Student: The target is a DUF1499 domain-containing protein from Acetobacteraceae: MSTLSLLMGRGTAGLPQAEPVDFNGLVLPPSPNAHLAAPAGATAERHETTPLLPVSPEAAWAALRMLGEGEARTWKLAEWPDRRQVQWVVRTRLANFPDIVVGQIVPLPGGSGLFLYSRSLIGYSDFGVNKRRIAEWRARMDGALRAP

The starting minibinder is: DPQLQLNLAQLFRGSLEVAREDGLDLAAVAEAFAEALRLTEGEKNPPRKFAKVEGYMERFIDQQIAEKAAQ

The predicted pose of the binder on its target:
């Protein structure tokens, strides 16, 4: 995959074919250009822990799959409803650098678990961009679950 | 650094594209990019230099959009 094809694409163009992420086997990249929020014990490593969401997996999934809709420079790459997983690409405003955001819901006792994983396709360091994005998306998810 | 130069070229292209779409003065945007490069000549870390130039251009373009809207 060439860096040029990644940079010259608009929206989802120029990206590798999306494939589901298996969080059970996920190995975080050694470079500081990714950030993972996950339920406790769900992955070997994680940067932050997502709490139990006191809603059904169906309700959490309905909110999650819409989480990137209407957001600037954000395009849905794929959904796998049977896995309750969705992916988006987010591109930086001026340089058009693509970051991939993966969200997944799992059933847990008493509700739902949330995975949110953001990683850059270009560059060694993201200077905290993926961490900040995860914080923003977690806040938006919390808001969506509280909306009437 | 060839990767930095490619990344800066993409930043410049993207800056001009946004400027064109918003009806901004393209020459002013090009001059701002040159100024951002000059102001960051001392930065030796390529990702840090890129981040500084990108931030400068984002602030410049936001200011230009705001000034145009005030007309």
């Amino acid at each position: 995959m060439s860096t040029l094809s990644l940079l010259m694409g608009r929206g989802t163009a120029g990206l590798p074919q999306a494939e589901p992420v298996d969080f059970n086997g996920l190995v975080l990249p050694p470079s500081p250009n990714a950030h993972l929020a996950a339920p406790a014990g769900a992955t070997a490593e994680r940067h932050e822990t997502t709490p139990l969401l006191p809603v059904s997996p169906e309700a959490a999934w309905a909110a999650l799959r819409m989480l990137g809709e209407g957001e600037a420079r954000t395009w849905k790459l794929a959904e796998w409803p049977d896995r309750r997983q969705v992916q988006w690409v987010v591109r930086t405003r001026l340089a058009n650098f693509p970051d991939i955001v993966v969200g997944q819901i799992v059933p847990l006792p008493g509700g739902s678990g949330l995975f949110l994983y953001s990683r850059s396709l270009i560059g060694y360091s993201d200077f905290g961009v993926n961490k900040r994005r995860i914080a923003e998306w977690r806040a938006r998810m919390d808001g969506a679950l509280r909306a009437p | 650094d060839p990767q930095l130069q490619l990344n800066l070229a993409q930043l410049f292209r993207g800056s001009l594209e946004v400027a064109r779409e918003d009806g901004l003065d393209l020459a002013a945007v090009a001059e701002a990019f040159a100024e951002a490069l000059r102001l960051t000549e001392g930065e030796k870390n390529p990702p840090r230099k890129f981040a500084k130039v990108e931030g400068y251009m984002e602030r410049f373009i936001d200011q230009q959009i705001a000034e145009k809207a005030a007309q």

All structures and binding outcomes here are computed predictions, not measurements.

I'm curious whether aspartate in place of binder Asn7, with valine in place of Leu11, holds the target more firmly.

Tutor: No, less firmly, by prediction. Asn7 originally rests against target Phe97 and Leu11 against target Leu94, but the variant has no reliable pose. A charge beside an aromatic ring or a shorter hydrophobic side chain could be responsible. The starting design remains the incumbent.

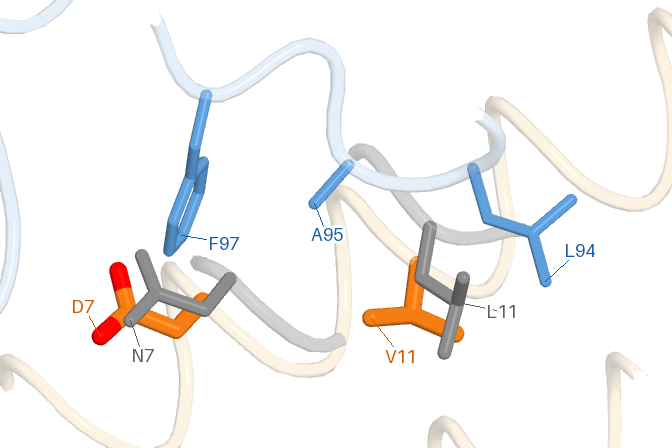
Aspartate and valine in place of Asn7 and Leu11, with old side chains gray, new ones orange, and target Leu94, Ala95 and Phe97 blue. Dashes in these pictures mark polar contacts in a single prediction; the description keeps to bonds found in a majority of the models.

Student: Does valine in place of binder Gln10 make binding less effective?

Tutor: No, it is predicted to be more effective, and this becomes the incumbent. Valine gives up a hydrogen bond to the backbone of target Ala95 but still touches that residue and target Leu7, suggesting that this patch prefers nonpolar company. Binder Leu6 also gains contact with target Thr3, and binder Glu58 a salt bridge to target Arg93.

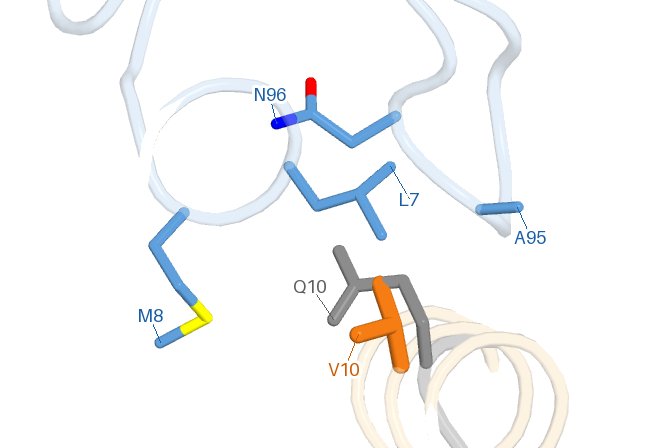
Valine in place of Gln10, with target Leu7, Met8, Ala95 and Asn96.

Student: Is arginine in place of binder Glu58 favourable or unfavourable?

Tutor: Strongly unfavourable, by prediction. Glutamate pairs with target Arg93 and lies against target Leu94. Arginine yields no dependable pose, plausibly because like charges now repel.

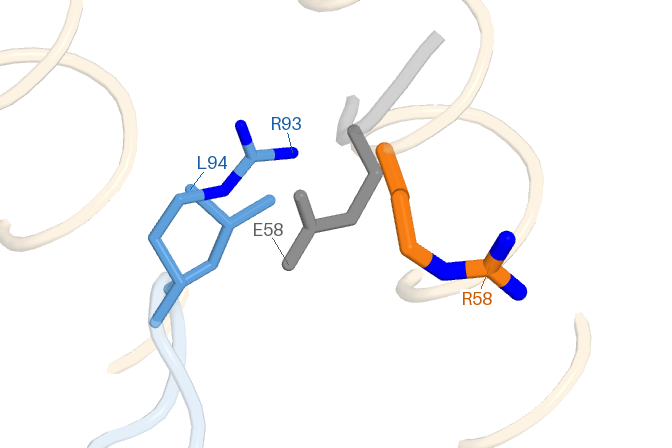
Arginine in place of Glu58, with target Arg93 and Leu94.

Student: With alanines in place of binder Val18 and Ile61, how well does it bind?

Tutor: It is expected to bind far less well. Both original side chains touch target Leu94, and no convincing pose remains. Trimming them probably uncovers that leucine, though their separate shares are unknown.

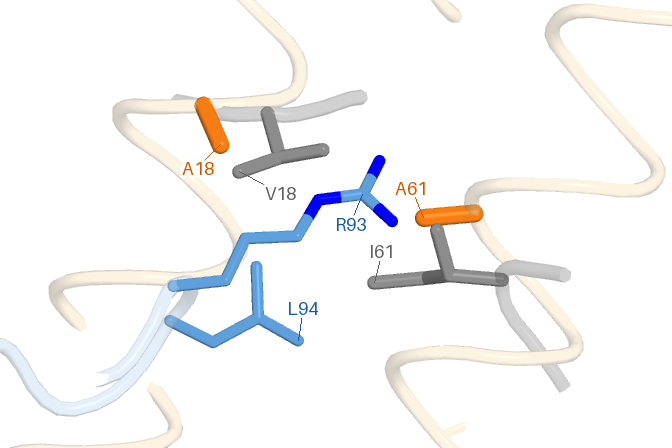
Alanines in place of Val18 and Ile61, with target Arg93 and Leu94.

Student: Would alanine in place of binder Asn7 hold the target more firmly?

Tutor: No, about as firmly in the prediction, so Asn7 stays. Either residue touches target Phe97, suggesting that the amide is dispensable. An added contact between binder Val18 and target Arg93 brings no evident benefit.

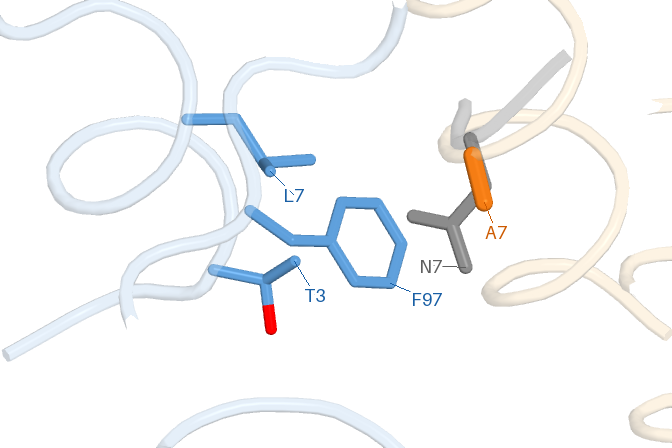
Alanine in place of Asn7, with target Thr3, Leu7 and Phe97.

Student: Do phenylalanine in place of Leu11 and tyrosine in place of Asp62 render the binder less effective?

Tutor: Yes, far less effective, as modelled. Leu11 meets target Leu94 and Asp62 forms a salt bridge with target Arg93, whereas the variant cannot be placed reliably. Crowding, the lost charge or both may explain it.

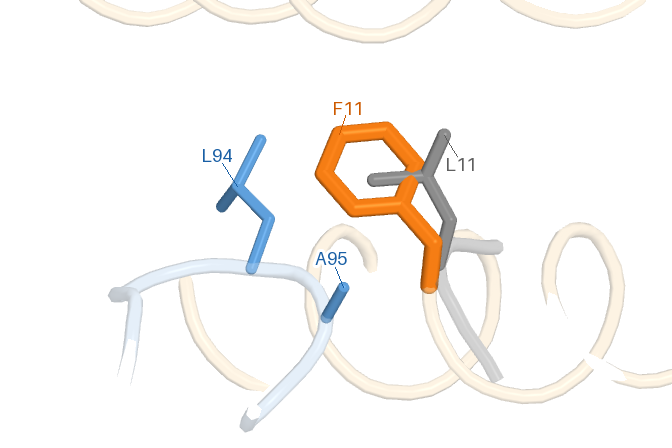
Phenylalanine in place of Leu11, laid onto the earlier pose, with target Leu94 and Ala95.

Student: Tell me whether isoleucine in place of binder Leu11 favours binding.

Tutor: It is predicted to be unfavourable. Contact shifts from target Leu94 to Ala95. Binder Val18 and Ile61 also leave Leu94, and binder Leu6 leaves target Thr3, although Val18 gains target Arg93. Branching nearer the backbone seems to disturb the surrounding fit.

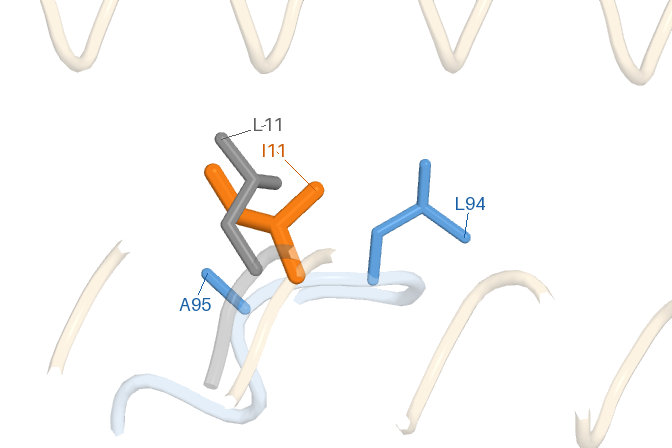
Isoleucine in place of Leu11, with target Leu94 and Ala95.

Student: How does the binder fare with glutamine in place of its Glu58?

Tutor: Less well, the prediction says. Glutamine keeps the contact with target Leu94 but loses the salt bridge to target Arg93. Since size hardly changes, the charge appears to matter.

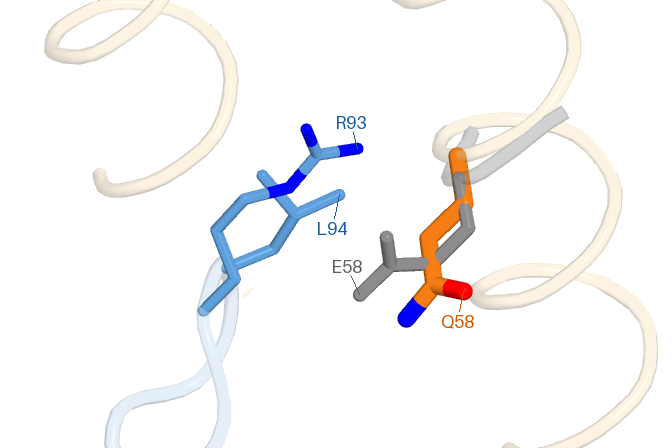
Glutamine in place of Glu58, with target Arg93 and Leu94.

Student: I wonder whether glutamine in place of binder Val10, with glutamate in place of Arg38, gives a firmer hold than the incumbent.

Tutor: No, the computed hold is weaker. Glutamine retains contact with target Leu7 and Ala95 and restores the backbone hydrogen bond, while neither residue at binder position 38 steadily touches the target. This fits a nonpolar preference at position 10, though the charge reversal could contribute.

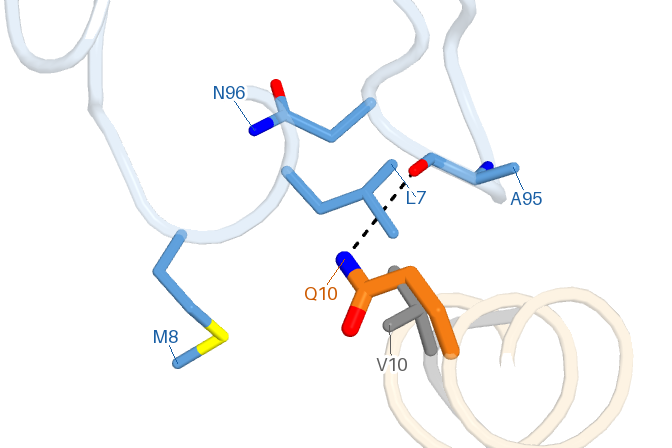
Glutamine in place of Val10, with target Leu7, Met8, Ala95 and Asn96.

Student: Does glutamate in place of binder Phe50 weaken binding?

Tutor: Yes, greatly, by prediction. The ring lies against target Ala95 and Phe97, while glutamate reaches only Phe97. A carboxylate is costly to remove from water and probably suits this nonpolar patch poorly.

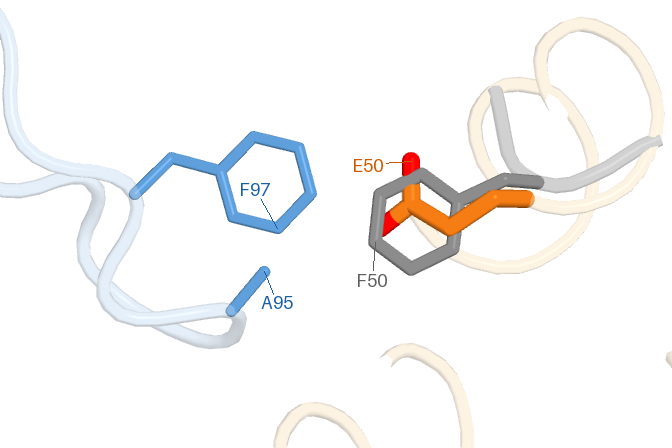
Glutamate in place of Phe50, with target Ala95 and Phe97.

Student: Is alanine in place of binder Glu58 favourable or unfavourable?

Tutor: Unfavourable, as modelled. Alanine only grazes target Arg93 and Leu94, apparently lacking both the charge for the salt bridge and the length for glutamate's packing.

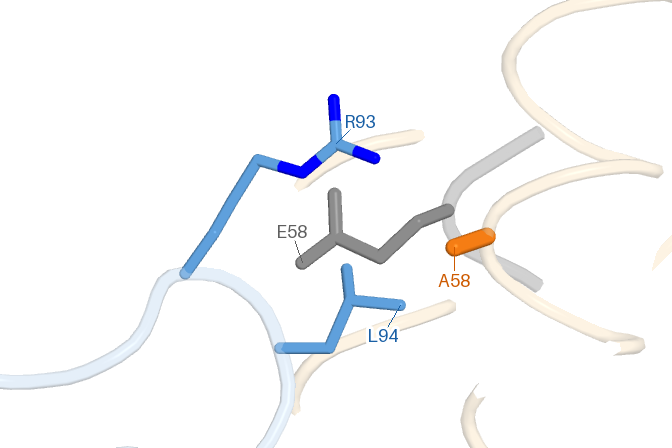
Alanine in place of Glu58, with target Arg93 and Leu94.

Student: With isoleucine in place of binder Phe50 and valine in place of Ala51, how good is binding?

Tutor: It is expected to be far poorer. In the incumbent, Phe50 meets target Ala95 and Phe97, and Ala51 meets target Phe127. The variant has no trustworthy pose. Both replacements are hydrophobic, so shape may be the problem at either site.

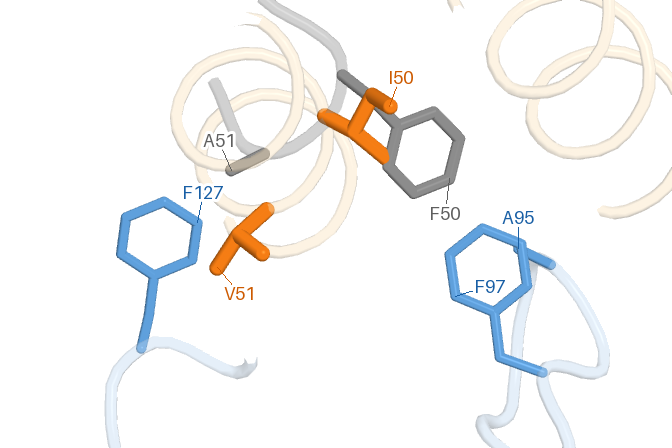
Isoleucine and valine in place of Phe50 and Ala51, with target Ala95, Phe97 and Phe127.

Student: Does phenylalanine in place of binder Val10 leave the target more firmly bound?

Tutor: Yes, far more firmly by prediction, making this the incumbent. Valine touches target Leu7 and Ala95, whereas the ring spans Leu4, Leu7 and Met8 on the target's helix. Covering that hydrophobic face probably outweighs binder Arg13 losing contact with Met8.

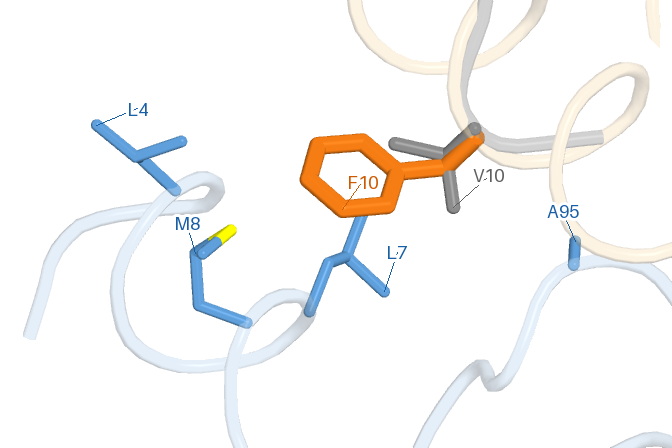
Phenylalanine in place of Val10, with target Leu4, Leu7, Met8 and Ala95.

Student: Do glycine in place of Leu6 and valine in place of Leu11 make the binder less effective?

Tutor: Yes, predicted binding falls sharply. Leu6 touches target Thr3, and Leu11 now touches target Leu94 and Ala95, but the variant finds no reliable pose. Both replacements remove packing surface, and glycine may also loosen the helix.

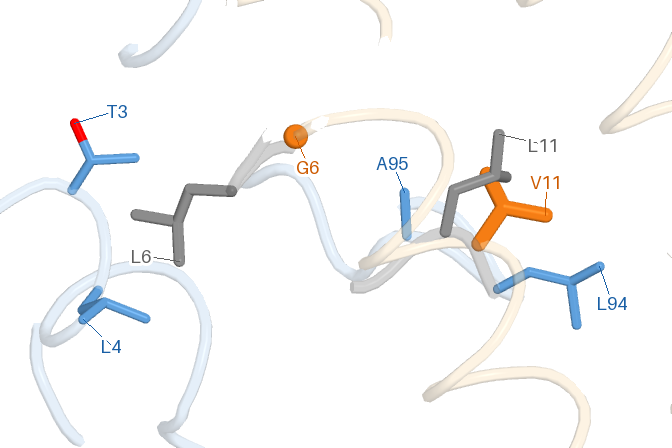
Glycine and valine in place of Leu6 and Leu11, with target Thr3, Leu4, Leu94 and Ala95.

Student: Tell me whether serine in place of binder Phe50 is favourable.

Tutor: It is predicted to be very unfavourable. Serine scarcely reaches target Phe97, where the ring sits closely. Binder Arg48 gains contact with target Phe127, and binder Glu58 a backbone hydrogen bond with target Arg93, but these apparently cannot compensate.

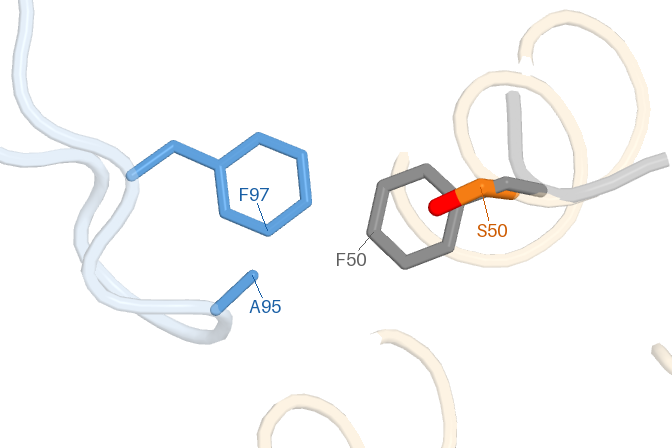
Serine in place of Phe50, with target Ala95 and Phe97.

Student: How well does it bind with valine in place of binder Glu58 and tyrosine in place of Ile61?

Tutor: Far less well, as computed, and without a credible pose. Both original residues touch target Leu94. Valine cannot keep the salt bridge to target Arg93, and tyrosine may crowd the leucine, but this round cannot separate those effects.

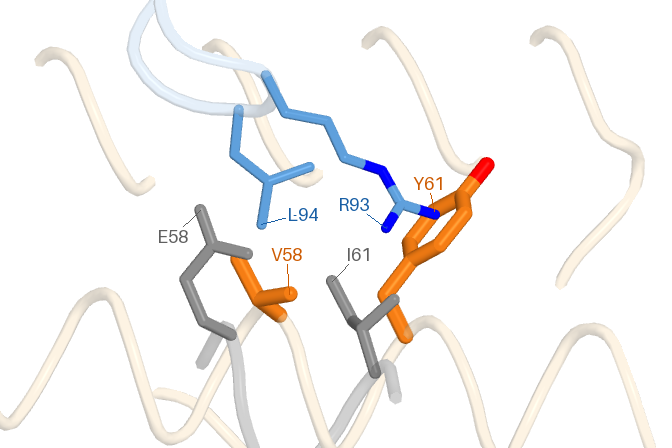
Valine and tyrosine in place of Glu58 and Ile61, with target Arg93 and Leu94.

Student: I'm curious whether isoleucine in place of binder Leu6, with valine in place of Leu11, tightens the hold.

Tutor: No, the predicted hold is weaker. Isoleucine merely brushes target Thr3 and Leu7. Valine retains target Leu94 and Ala95, yet binder Val18 and Ile61 lose Leu94, echoing isoleucine at position 11. These losses seem to outweigh new contacts from binder Phe10 to target Ala95 and binder Glu58 to target Arg93.

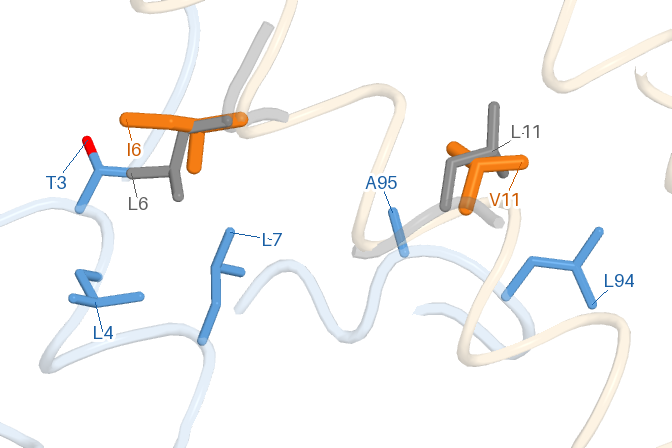
Isoleucine and valine in place of Leu6 and Leu11, with target Thr3, Leu7, Leu94 and Ala95.

Student: Do tryptophan in place of Asn7 and glycine in place of Pro47 render the binder less effective?

Tutor: No, more effective by prediction, and both are kept. Tryptophan retains target Phe97 and extends to target Ile122 and Gly123, although binder Gln3 loses its hydrogen bond and packing with target Thr3. Pro47 only skims target Tyr124 and Phe127, and glycine skims just Phe127. The broad ring is a plausible cause, but neither replacement is tested alone.

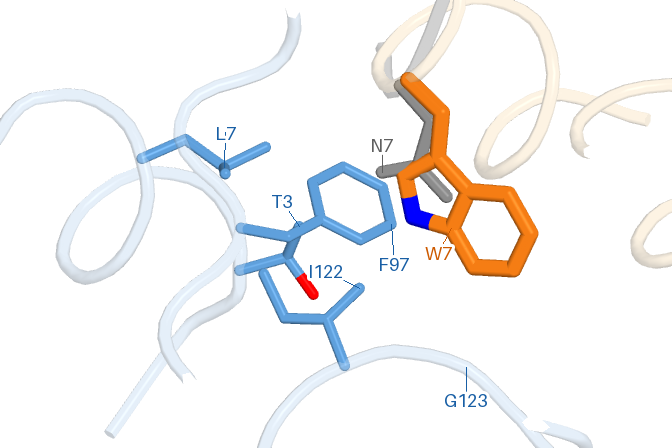
Tryptophan in place of Asn7, with target Thr3, Leu7, Phe97, Ile122 and Gly123.

Student: Which design is best overall?

Tutor: The one carrying Trp7, Phe10 and Gly47, predicted to bind far better than the start: DPQLQLWLAFLFRGSLEVAREDGLDLAAVAEAFAEALRLTEGEKNPGRKFAKVEGYMERFIDQQIAEKAAQ

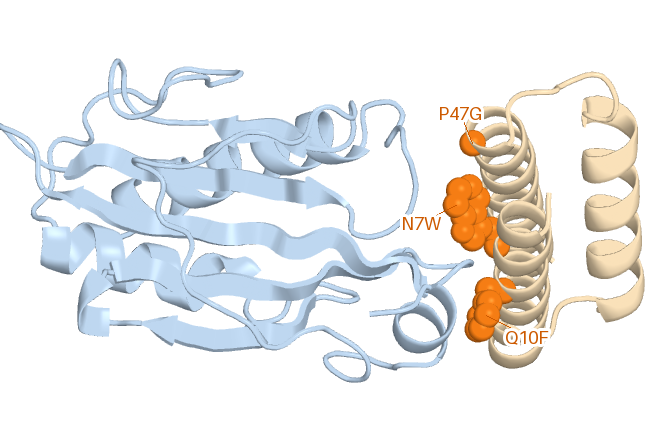
The final complex, with the target pale blue, the binder pale orange and changed side chains as orange spheres.

Student: What does this target want from a binder?

Tutor: The predictions favour aromatic cover of its nonpolar patches: binder Phe10 on target Leu4, Leu7 and Met8, and binder Phe50 on target Ala95 and Phe97. Binder Trp7, favoured together with Gly47, extends that cover to target Ile122 and Gly123.

Around target Leu94, they favour keeping the binder's aliphatic Leu11, Val18 and Ile61. Beside target Arg93, they favour a negative charge at binder position 58. Binder Asp62 also pairs with that arginine, and binder Glu17 with target Arg10, though neither contribution is isolated.

They argue against small polar or acidic side chains at binder position 50, branching near the backbone at 11, trimming 18 and 61 together, and removing or reversing the charge at 58.